# Side-chain swaps in a nanobody against an InsH transposase domain protein

The starting design is a 119-residue nanobody that meets its target with all three CDRs and part of its framework. The target is a transposase InsH N-terminal domain-containing protein from Eubacteriales, possibly just one domain of it.

Target sequence: MLKQDYYNNFFEIGQQKINFSFFQLGLPDDDPVYTLKNVMEELDFSGLLACYSDKGRTGFNPIMLYAVVTYANMRGVRAVDRIVDLYQRELSFIWLTKGQKPQRDVFL

Starting nanobody: QVQLVESGGGLVQPGGSLRLSCAASGSTSTLFYMGWYRQAPGEQRESVASMTDRGRTYYADSVKGRFTISRDNAKNTVALQMNSLKPEDTAVYYCHALEIGRETMTFYWGQGTQVTVSS

Backbone model:
């Protein structure tokens, strides 16, 4: 099902892990973003994904978008333009998005 | 700043009913999404039911036909009518909401209310 594909993609279930040192330079092992992702893995996204389809397709994983907004809110950031700036500049947000950079209209 | 406050939890016998309510204070706009999650010790926090401001609903298979979600969009309240309760419905129930402003996007969680179904 498409909803399980979003989950498996964001949490990298069934994927071979790439060499850690090549892709994780500069993000400390104790960064709070790792804890966020681990906690989210235990969340059931069925209700949120069901409501997401009303907004049409954006081309981005809705679980990733949820993680970005949630982590930004935890950091005290709620303005969409500032959230967009975070995943262009901050390693923890770049890590969450796997380098993807959704434009602001994805959130509106 | 929005705050979500749950009420209506408690102890009930199997086959009984409870009505949970969640009020969102501090918002002047209709929340896009409001819903209920539940979590029993050692288990995943599971989506129970949700509703958008346009009335689209979701129910977990385990509660369909027994639980009914409703909203009052003007007051930003959501309720969950829980009928035919079973011991496996025992959990902490959390209110969850998404506020979409003109230039902001924010998720909120409530503190939770305990529901216990036991003889």
């Amino acid at each position: 099902m498409l909803k399980q594909d979003y989950y498996n993609n964001f949490f990298e279930i069934g994927q071979q892990k790439i060499n850690f040192s090549f892709f994780q330079l500069g993000l400390p092992d104790d960064d709070p973003v790792y804890t966020l992702k681990n906690v989210m893995e235990e969340l059931d996204f069925s209700g949120l994904l069901a409501c997401y389809s009303d907004k049409g397709r954006t081309g981005f994983n809705p679980i990733m978008l949820y993680a970005v907004v949630t982590y930004a809110n935890m950091r005290g950031v709620r303005a969409v333009d500032r959230i967009v700036d975070l995943y262009q500049r901050e390693l923890s947000f770049i890590w969450l998005t796997k380098g993807q950079k959704p434009q602001r209209d994805v959130f509106l | 700043q929005v705050q979500l406050v749950e009420s209506g939890g408690g102890l009930v016998q199997p086959g009984g009913s409870l009505r949970l309510s969640c009020a969102a204070s501090g918002s002047t706009s209709t929340l896009f999404y409001m819903g209920w999650y539940r979590q029993a010790p050692g288990e995943q926090r599971e989506s129970v039911a949700s509703m958008t401001d346009r009335g689209r609903t979701y129910y977990a298979d385990s509660v369909k036909g027994r639980f009914t979600i409703s909203r009052d969009n003007a007051k930003n309240t959501v309720a969950l009518q829980m009928n035919s309760l079973k011991p496996e419905d025992t959990a902490v129930y959390y209110c969850h909401a998404l506020e979409i402003g003109r230039e902001t996007m924010t998720f909120y969680w409530g503190q939770g209310t305990q529901v216990t179904v036991s003889s």

Numbering runs sequentially along each chain, without an antibody scheme. Every structure and outcome here is computed, and none has been confirmed by experiment.

The nanobody's framework sits against target residues Glu42 to Asp44, while CDR1 and CDR2 cover the helix from Ser46 to Asp54. CDR3 lies across the target's Tyr66, Val69 and Asn73 and makes backbone hydrogen bonds with its Arg78 and Val80. Each trial modifies the best design so far, called the template.

## Trial 1: T52S and Y58A

T52S with Y58A is disfavored by the calculation. In CDR2, Thr52 rests on the target's Cys51, and Tyr58 covers its Ser46, Gly47 and Ala50. The variant has no reliable pose. Alanine probably leaves that flat helix surface exposed, though the swaps are not separated.

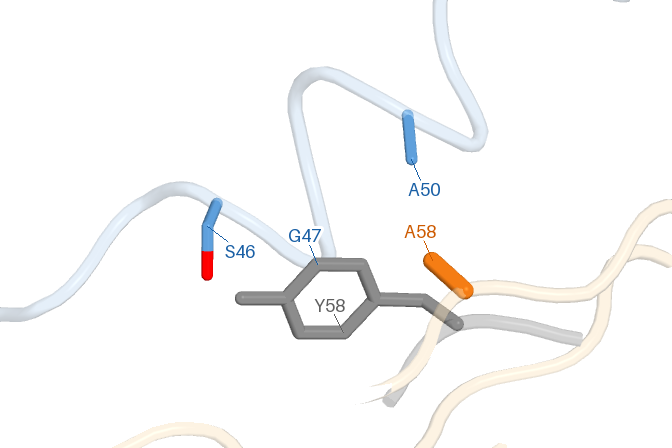
Y58A beside target Ser46, Gly47 and Ala50, with the old side chain gray, the new one orange and the target's residues blue. In every panel, a dashed line is a polar contact in that particular model; the discussion ignores those that don't recur across predictions.

## Trial 2: R56N and F107Q

R56N plus F107Q is predicted to destabilize the complex. CDR2's Arg56 hydrogen-bonds to target Ser53 and forms a salt bridge with Asp54, while CDR3's Phe107 lies on target Tyr66 and Val69. The variant cannot be placed with confidence. Losing a charge partner or putting an amide on a hydrophobic patch could each contribute.

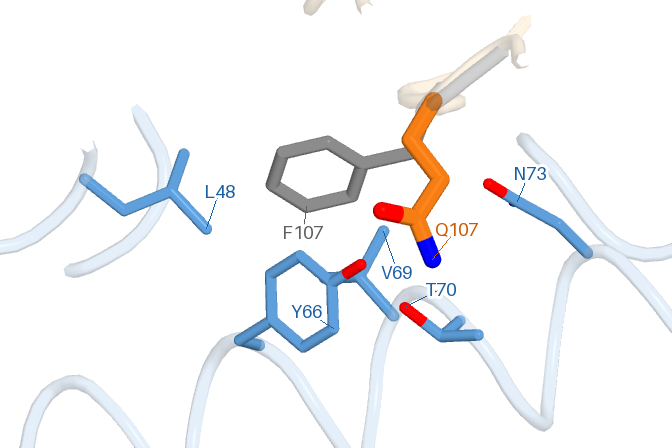
F107Q, overlaid on the earlier pose, near target Tyr66, Val69 and Asn73.

## Trial 3: F32P and S50T

With F32P and S50T, the modelled interface deteriorates. Phe32 in CDR1 only grazes target Cys51 and Lys55, and Ser50 in CDR2 just reaches target Gly47 and Cys51. Such light contacts hardly explain why the pose becomes uncertain. Proline may distort the loop, or threonine's methyl may crowd its neighbors.

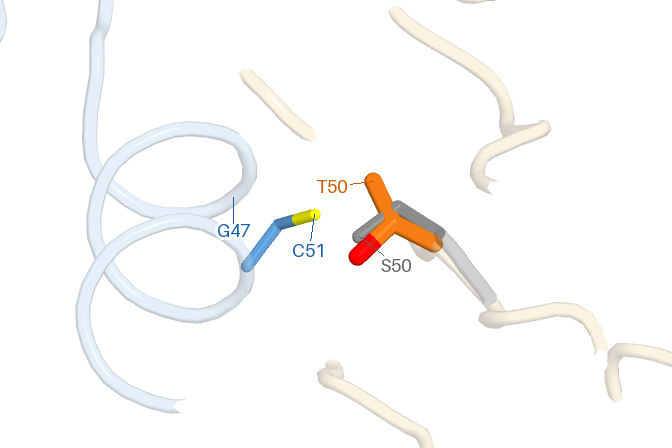
S50T next to target Gly47 and Cys51.

## Trial 4: T106R and F107G

T106R with F107G is predicted to be severely damaging. These CDR3 positions originally lean on target Asn73 and Arg78, and on Tyr66 and Val69, respectively. No dependable pose emerges. Plausibly, glycine empties a hydrophobic contact while the new arginine meets the like charge of target Arg78.

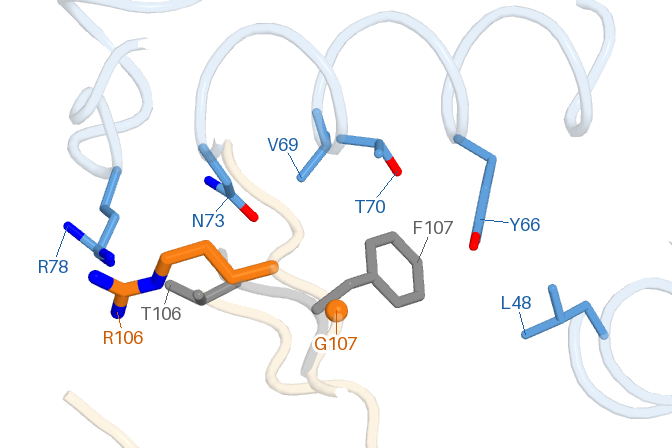
F107G and T106R, superimposed on the earlier pose, with target Tyr66, Val69, Asn73 and Arg78.

## Trial 5: Y33R and R56S

The Y33R and R56S variant is far inferior by the score. It replaces the CDR1 ring lying on target Leu48 and Cys51 with a charge, and removes the arginine paired with target Asp54. Its placement is unresolved, and either change could be costly.

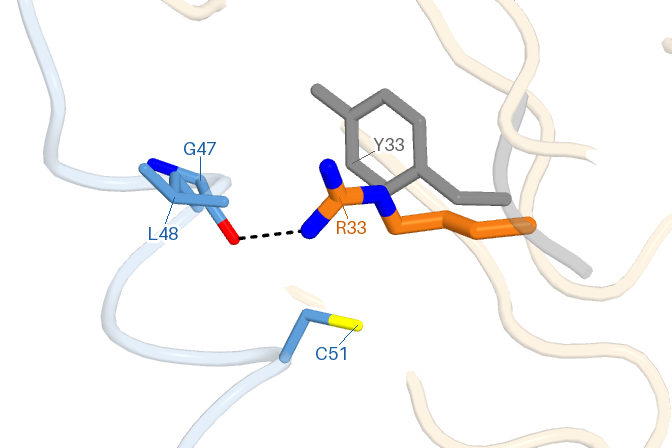
Y33R beside target Gly47, Leu48 and Cys51.

## Trial 6: Y58F

Y58F alone is disfavored by the calculation. It removes only the hydroxyl from the ring covering target Ser46, Gly47 and Ala50, yet leaves no trustworthy pose. Tyr58 shows no hydrogen bond to the target, so the contacts do not explain this. Some polarity may suit the position.

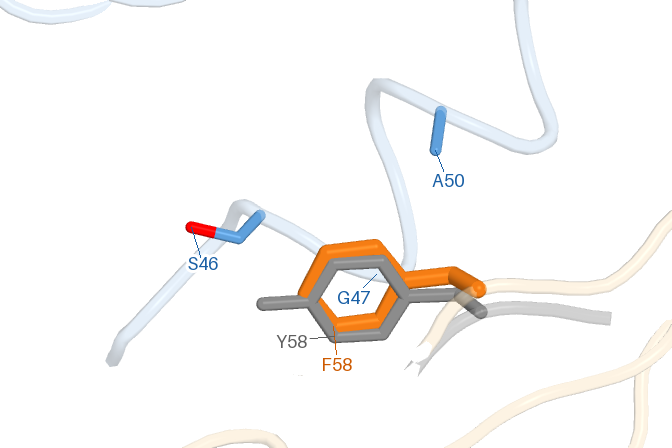
Y58F against target Ser46, Gly47 and Ala50.

## Trial 7: Y33F and I100Y

Y33F together with I100Y is predicted to destabilize the complex. Phenylalanine keeps a ring for target Leu48 and Cys51, while tyrosine adds bulk at a CDR3 position with no steady contact. The binding mode becomes unclear, and neither swap can be singled out.

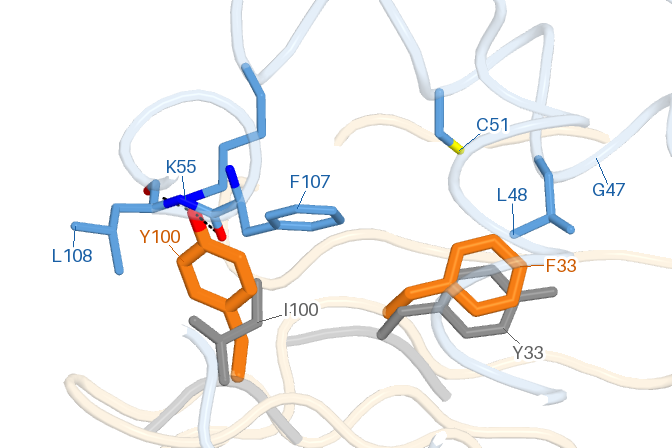
Y33F and I100Y among target Leu48, Cys51, Lys55 and Leu108.

## Trial 8: Y33V and T52S

The modelled interface deteriorates sharply with Y33V and T52S. Both shrink side chains that meet target Cys51, and the variant finds no convincing pose. Valine may be too short to cover target Leu48 and Cys51 as tyrosine does.

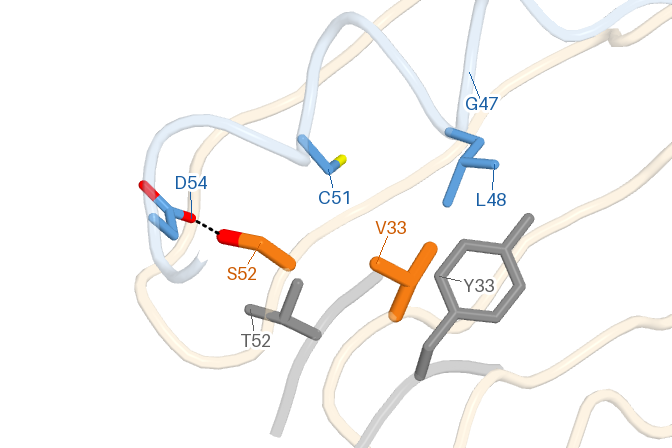
Y33V and T52S near target Leu48, Cys51 and Asp54.

## Trial 9: Y33I and I100D

Y33I with I100D is strongly disfavored by the calculation. Isoleucine offers target Leu48 and Cys51 a branched chain instead of a flat ring, and aspartate charges a CDR3 position without a regular partner. The pose is again uncertain. Every replacement of the binder's Tyr33 has fared poorly, though always alongside another swap.

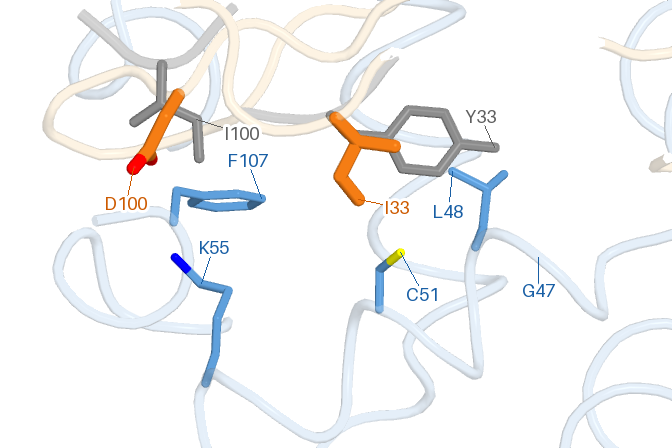
Y33I and I100D, laid onto the earlier pose, with target Leu48, Cys51 and Lys55.

## Trial 10: F107L

F107L is predicted to stabilize the complex. Like phenylalanine, the binder's Leu107 contacts target Tyr66 and Val69 and hydrogen-bonds through its backbone to Asn73. It also reaches target Thr70, while the binder's Thr106 stops packing against Asn73. Leucine probably fits this helix face better than a rigid ring while remaining hydrophobic. This becomes the template.

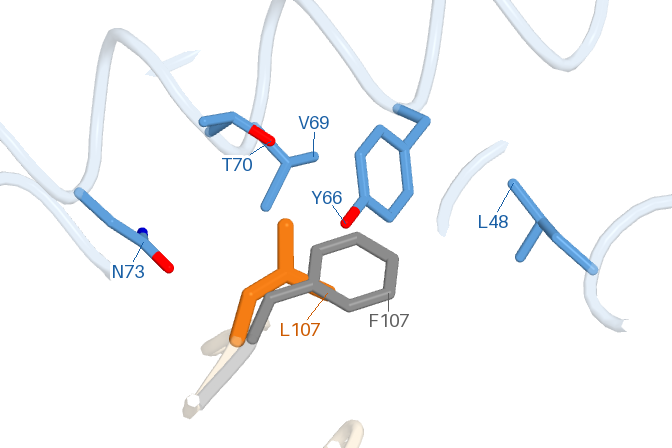
F107L against target Tyr66, Val69, Thr70 and Asn73.

## Trial 11: T52S and Y58H

T52S with Y58H is superior by the score. The binder's Ser52 stays on target Cys51 and adds a hydrogen bond to Asp54. His58 covers the same Ser46, Gly47 and Ala50 patch with a smaller polar ring.

Elsewhere, binder Arg102 gains a backbone hydrogen bond to target Arg104, and Met105 meets target Val80. Binder Arg45 loses its backbone bond to target Asp44, and Glu103 loses both its salt bridge with target Arg104 and its proximity to the like-charged Asp81. T52S also appeared in two disfavored pairs, so credit stays with the combination. Both swaps carry forward.

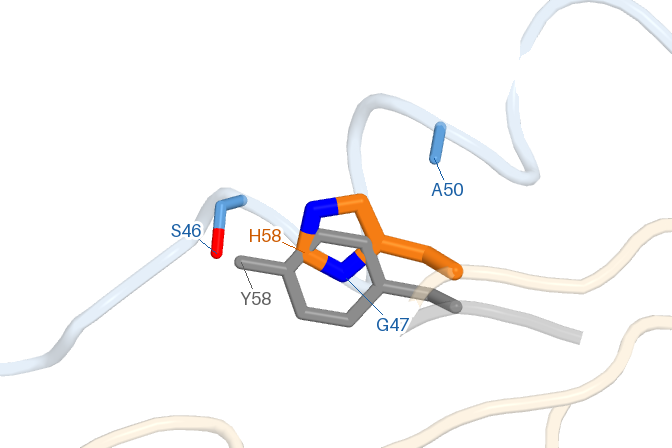
Y58H over target Ser46, Gly47 and Ala50.

## Trial 12: L107F

The reversion L107F is predicted to be highly damaging. It removes the leucine lying on target Tyr66, Val69 and Thr70, and no firm pose remains. The preference for leucine over phenylalanine therefore holds with the new CDR2 as well.

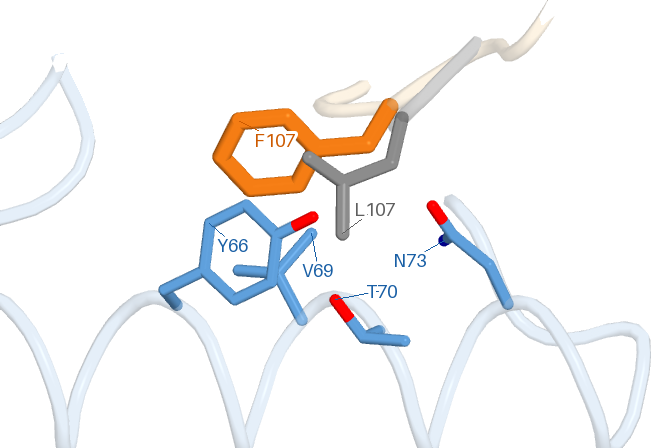
L107F near target Tyr66, Val69, Thr70 and Asn73.

## Trial 13: L98I and E103S

With L98I and E103S in CDR3, the modelled interface improves. Leu98 only brushed target Leu48, whereas Ile98 packs against target Tyr66. Ser103 keeps the backbone bond to target Val80, which needs no acidic side chain. The binder gives up contacts from Tyr33 to target Gly47, Arg102 to target Arg104 and Met105 to target Val80. The new packing may compensate, although neither swap is isolated. Both join the template.

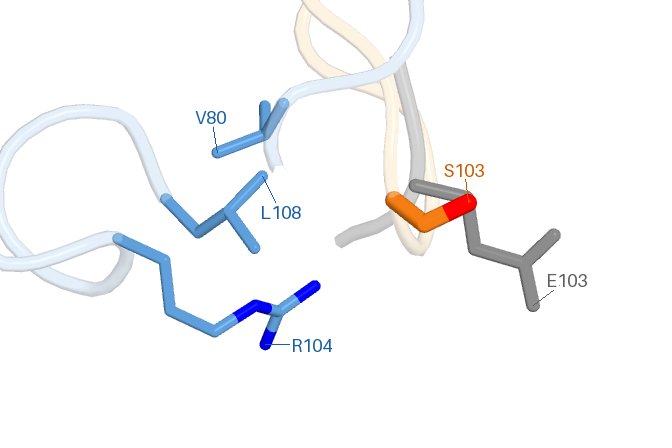
E103S beside target Val80, Arg104 and Leu108.

## Trial 14: M105Y

M105Y is predicted to destabilize the complex substantially. The CDR3 tyrosine keeps methionine's packing on target Val69 and Phe107 and its backbone bonds to Asn73 and Arg78. However, binder Tyr33, Tyr37 and Ile98 lose their packing on target Leu48, Asp44 and Tyr66, respectively. In this loop context, the ring may shift how the nanobody sits.

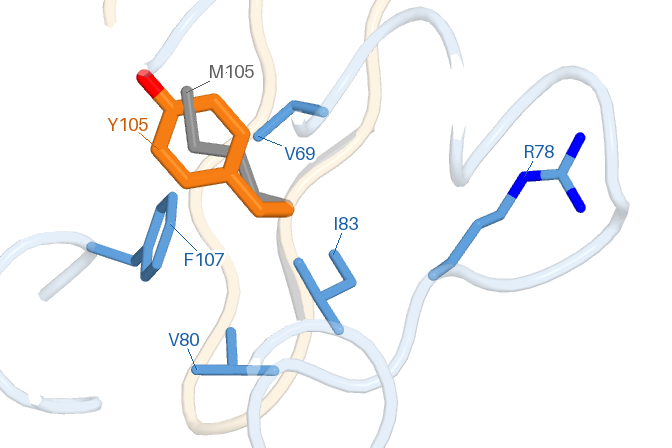
M105Y among target Val69, Arg78, Val80 and Phe107.

## Trial 15: F32V and S103L

F32V plus S103L is inferior by the score. In this template the binder's Phe32 rests on target Cys51, but valine merely skims target Lys55. Leu103 retains the backbone bond to target Val80 and adds nothing. The lost CDR1 packing is a plausible cause, though not an isolated one.

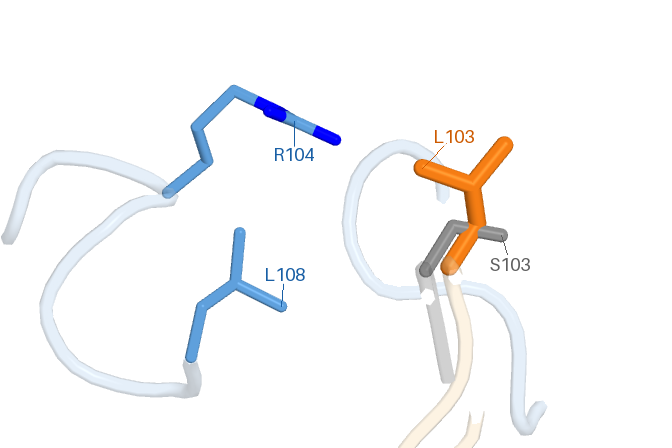
S103L near target Arg104 and Leu108.

## Trial 16: T106R and L107F

T106R with L107F is heavily disfavored by the calculation. The binder's Arg106 still lies against target Arg78, now bringing two positive charges together. Phenylalanine keeps leucine's contacts with target Tyr66, Val69, Thr70 and Asn73. Repulsion may contribute, but L107F alone was already very costly in an earlier template.

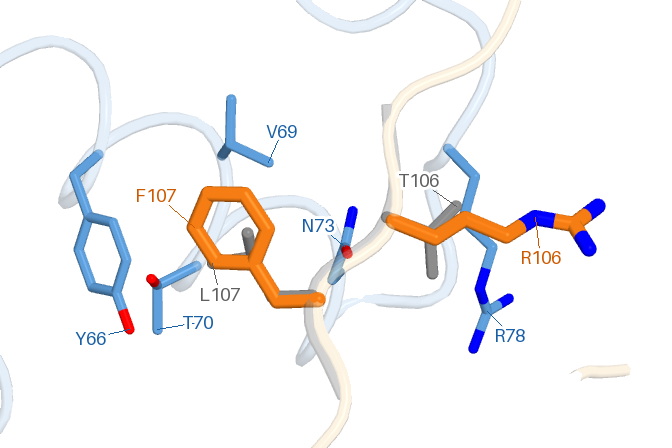
L107F and T106R with target Tyr66, Thr70, Asn73 and Arg78.

## Trial 17: F32L and R56H

F32L and R56H together are predicted to be damaging. The binder's Phe32 had covered target Cys51, and Arg56 by now only grazed target Ala50. Neither replacement holds a steady contact, perhaps for lack of reach. Binder Glu46 also ends up near the like charge of target Asp44.

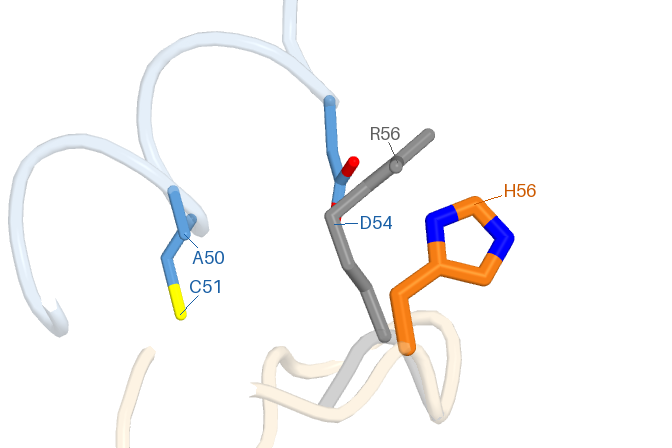
R56H near target Ala50, Cys51 and Asp54.

## Trial 18: S103W and M105Y

The modelled interface deteriorates markedly with S103W and M105Y. Two large rings enter the CDR3 stretch whose backbone pairs with target Arg78 and Val80, and the pose is no longer well defined. Crowding is possible, but M105Y does badly here even without tryptophan.

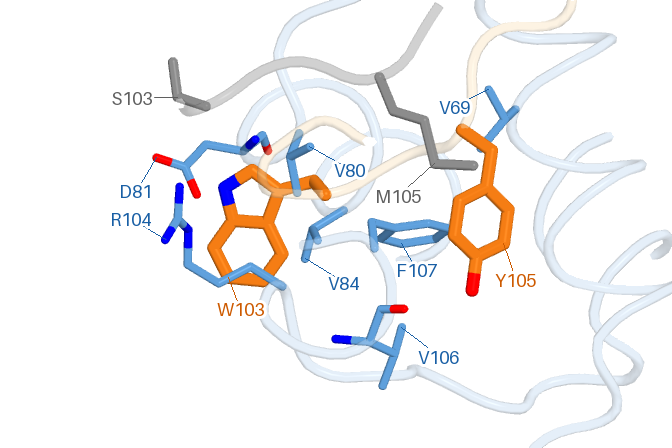
M105Y and S103W, placed on the earlier pose, with target Val69, Val80, Arg104 and Phe107.

## Trial 19: G101D and M105Y

G101D with M105Y is predicted to be advantageous. The binder's Tyr105 keeps methionine's contacts with target Val69, Phe107, Asn73 and Arg78 and now hydrogen-bonds to target Tyr52. Binder Phe32 also gains packing on that tyrosine, while Ile98 leaves target Tyr66.

Only G101D separates this variant from trial 14, so it is what turns the result around. Yet Asp101, like glycine before it, hardly contacts target Leu108. It may act indirectly, shaping CDR3 so that the ring fits. G101D is untested without M105Y, and both are kept.

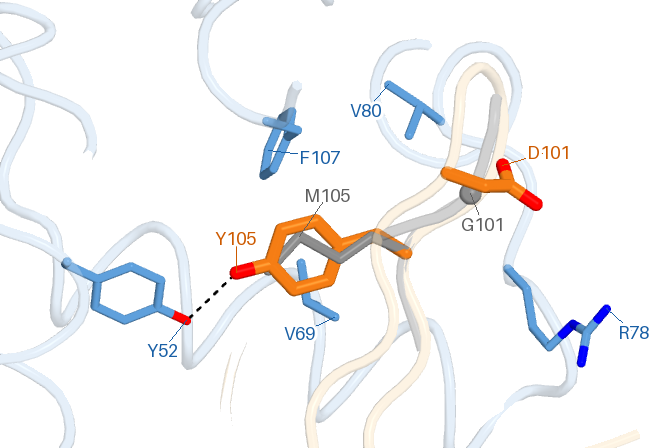
M105Y and G101D with target Tyr52, Val69, Arg78 and Phe107.

## The resulting design

The best design carries T52S, Y58H, L98I, G101D, E103S, M105Y and F107L. It is far superior to the start by the score, with a confidently predicted interface.

Final nanobody: QVQLVESGGGLVQPGGSLRLSCAASGSTSTLFYMGWYRQAPGEQRESVASMSDRGRTHYADSVKGRFTISRDNAKNTVALQMNSLKPEDTAVYYCHAIEIDRSTYTLYWGQGTQVTVSS

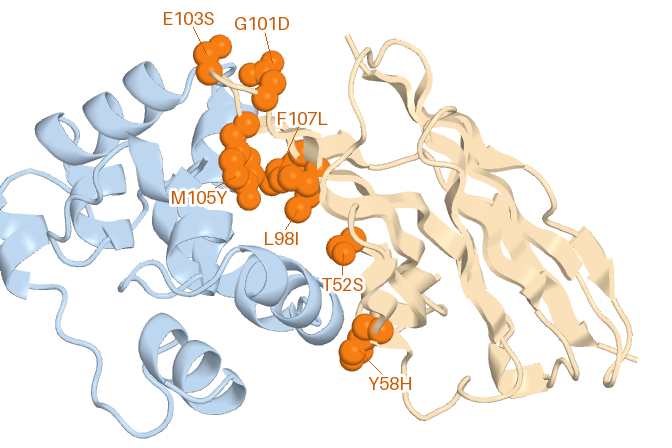
The final complex, with the target pale blue, the binder pale orange and side chains that differ from the start as orange spheres.

## What this target wants from a binder

In CDR3, the predictions favor leucine at 107 against target Tyr66, Val69 and Thr70, with backbone bonds from binder residues 103, 105 and 107 to target Val80, Arg78 and Asn73. They favor tyrosine at 105, reaching target Tyr52, only in the company of Asp101.

Along the target's Ser46 to Lys55 helix, the favored binder keeps the aromatic Phe32 and Tyr33 and has a polar ring, histidine, at 58. Its Ser52 and Arg56 both engage target Asp54. Framework Tyr37, Gln44, Ser47 and Trp109, never varied here, hold the target's Glu42 to Asp44.

The calculations argue against phenylalanine at binder positions 58 and 107. On weaker evidence from paired swaps, they also discourage replacing the rings at 32 and 33 or the arginine at 56, adding bulk at 103, putting glycine or glutamine at 107, and placing a positive charge at 106 beside target Arg78.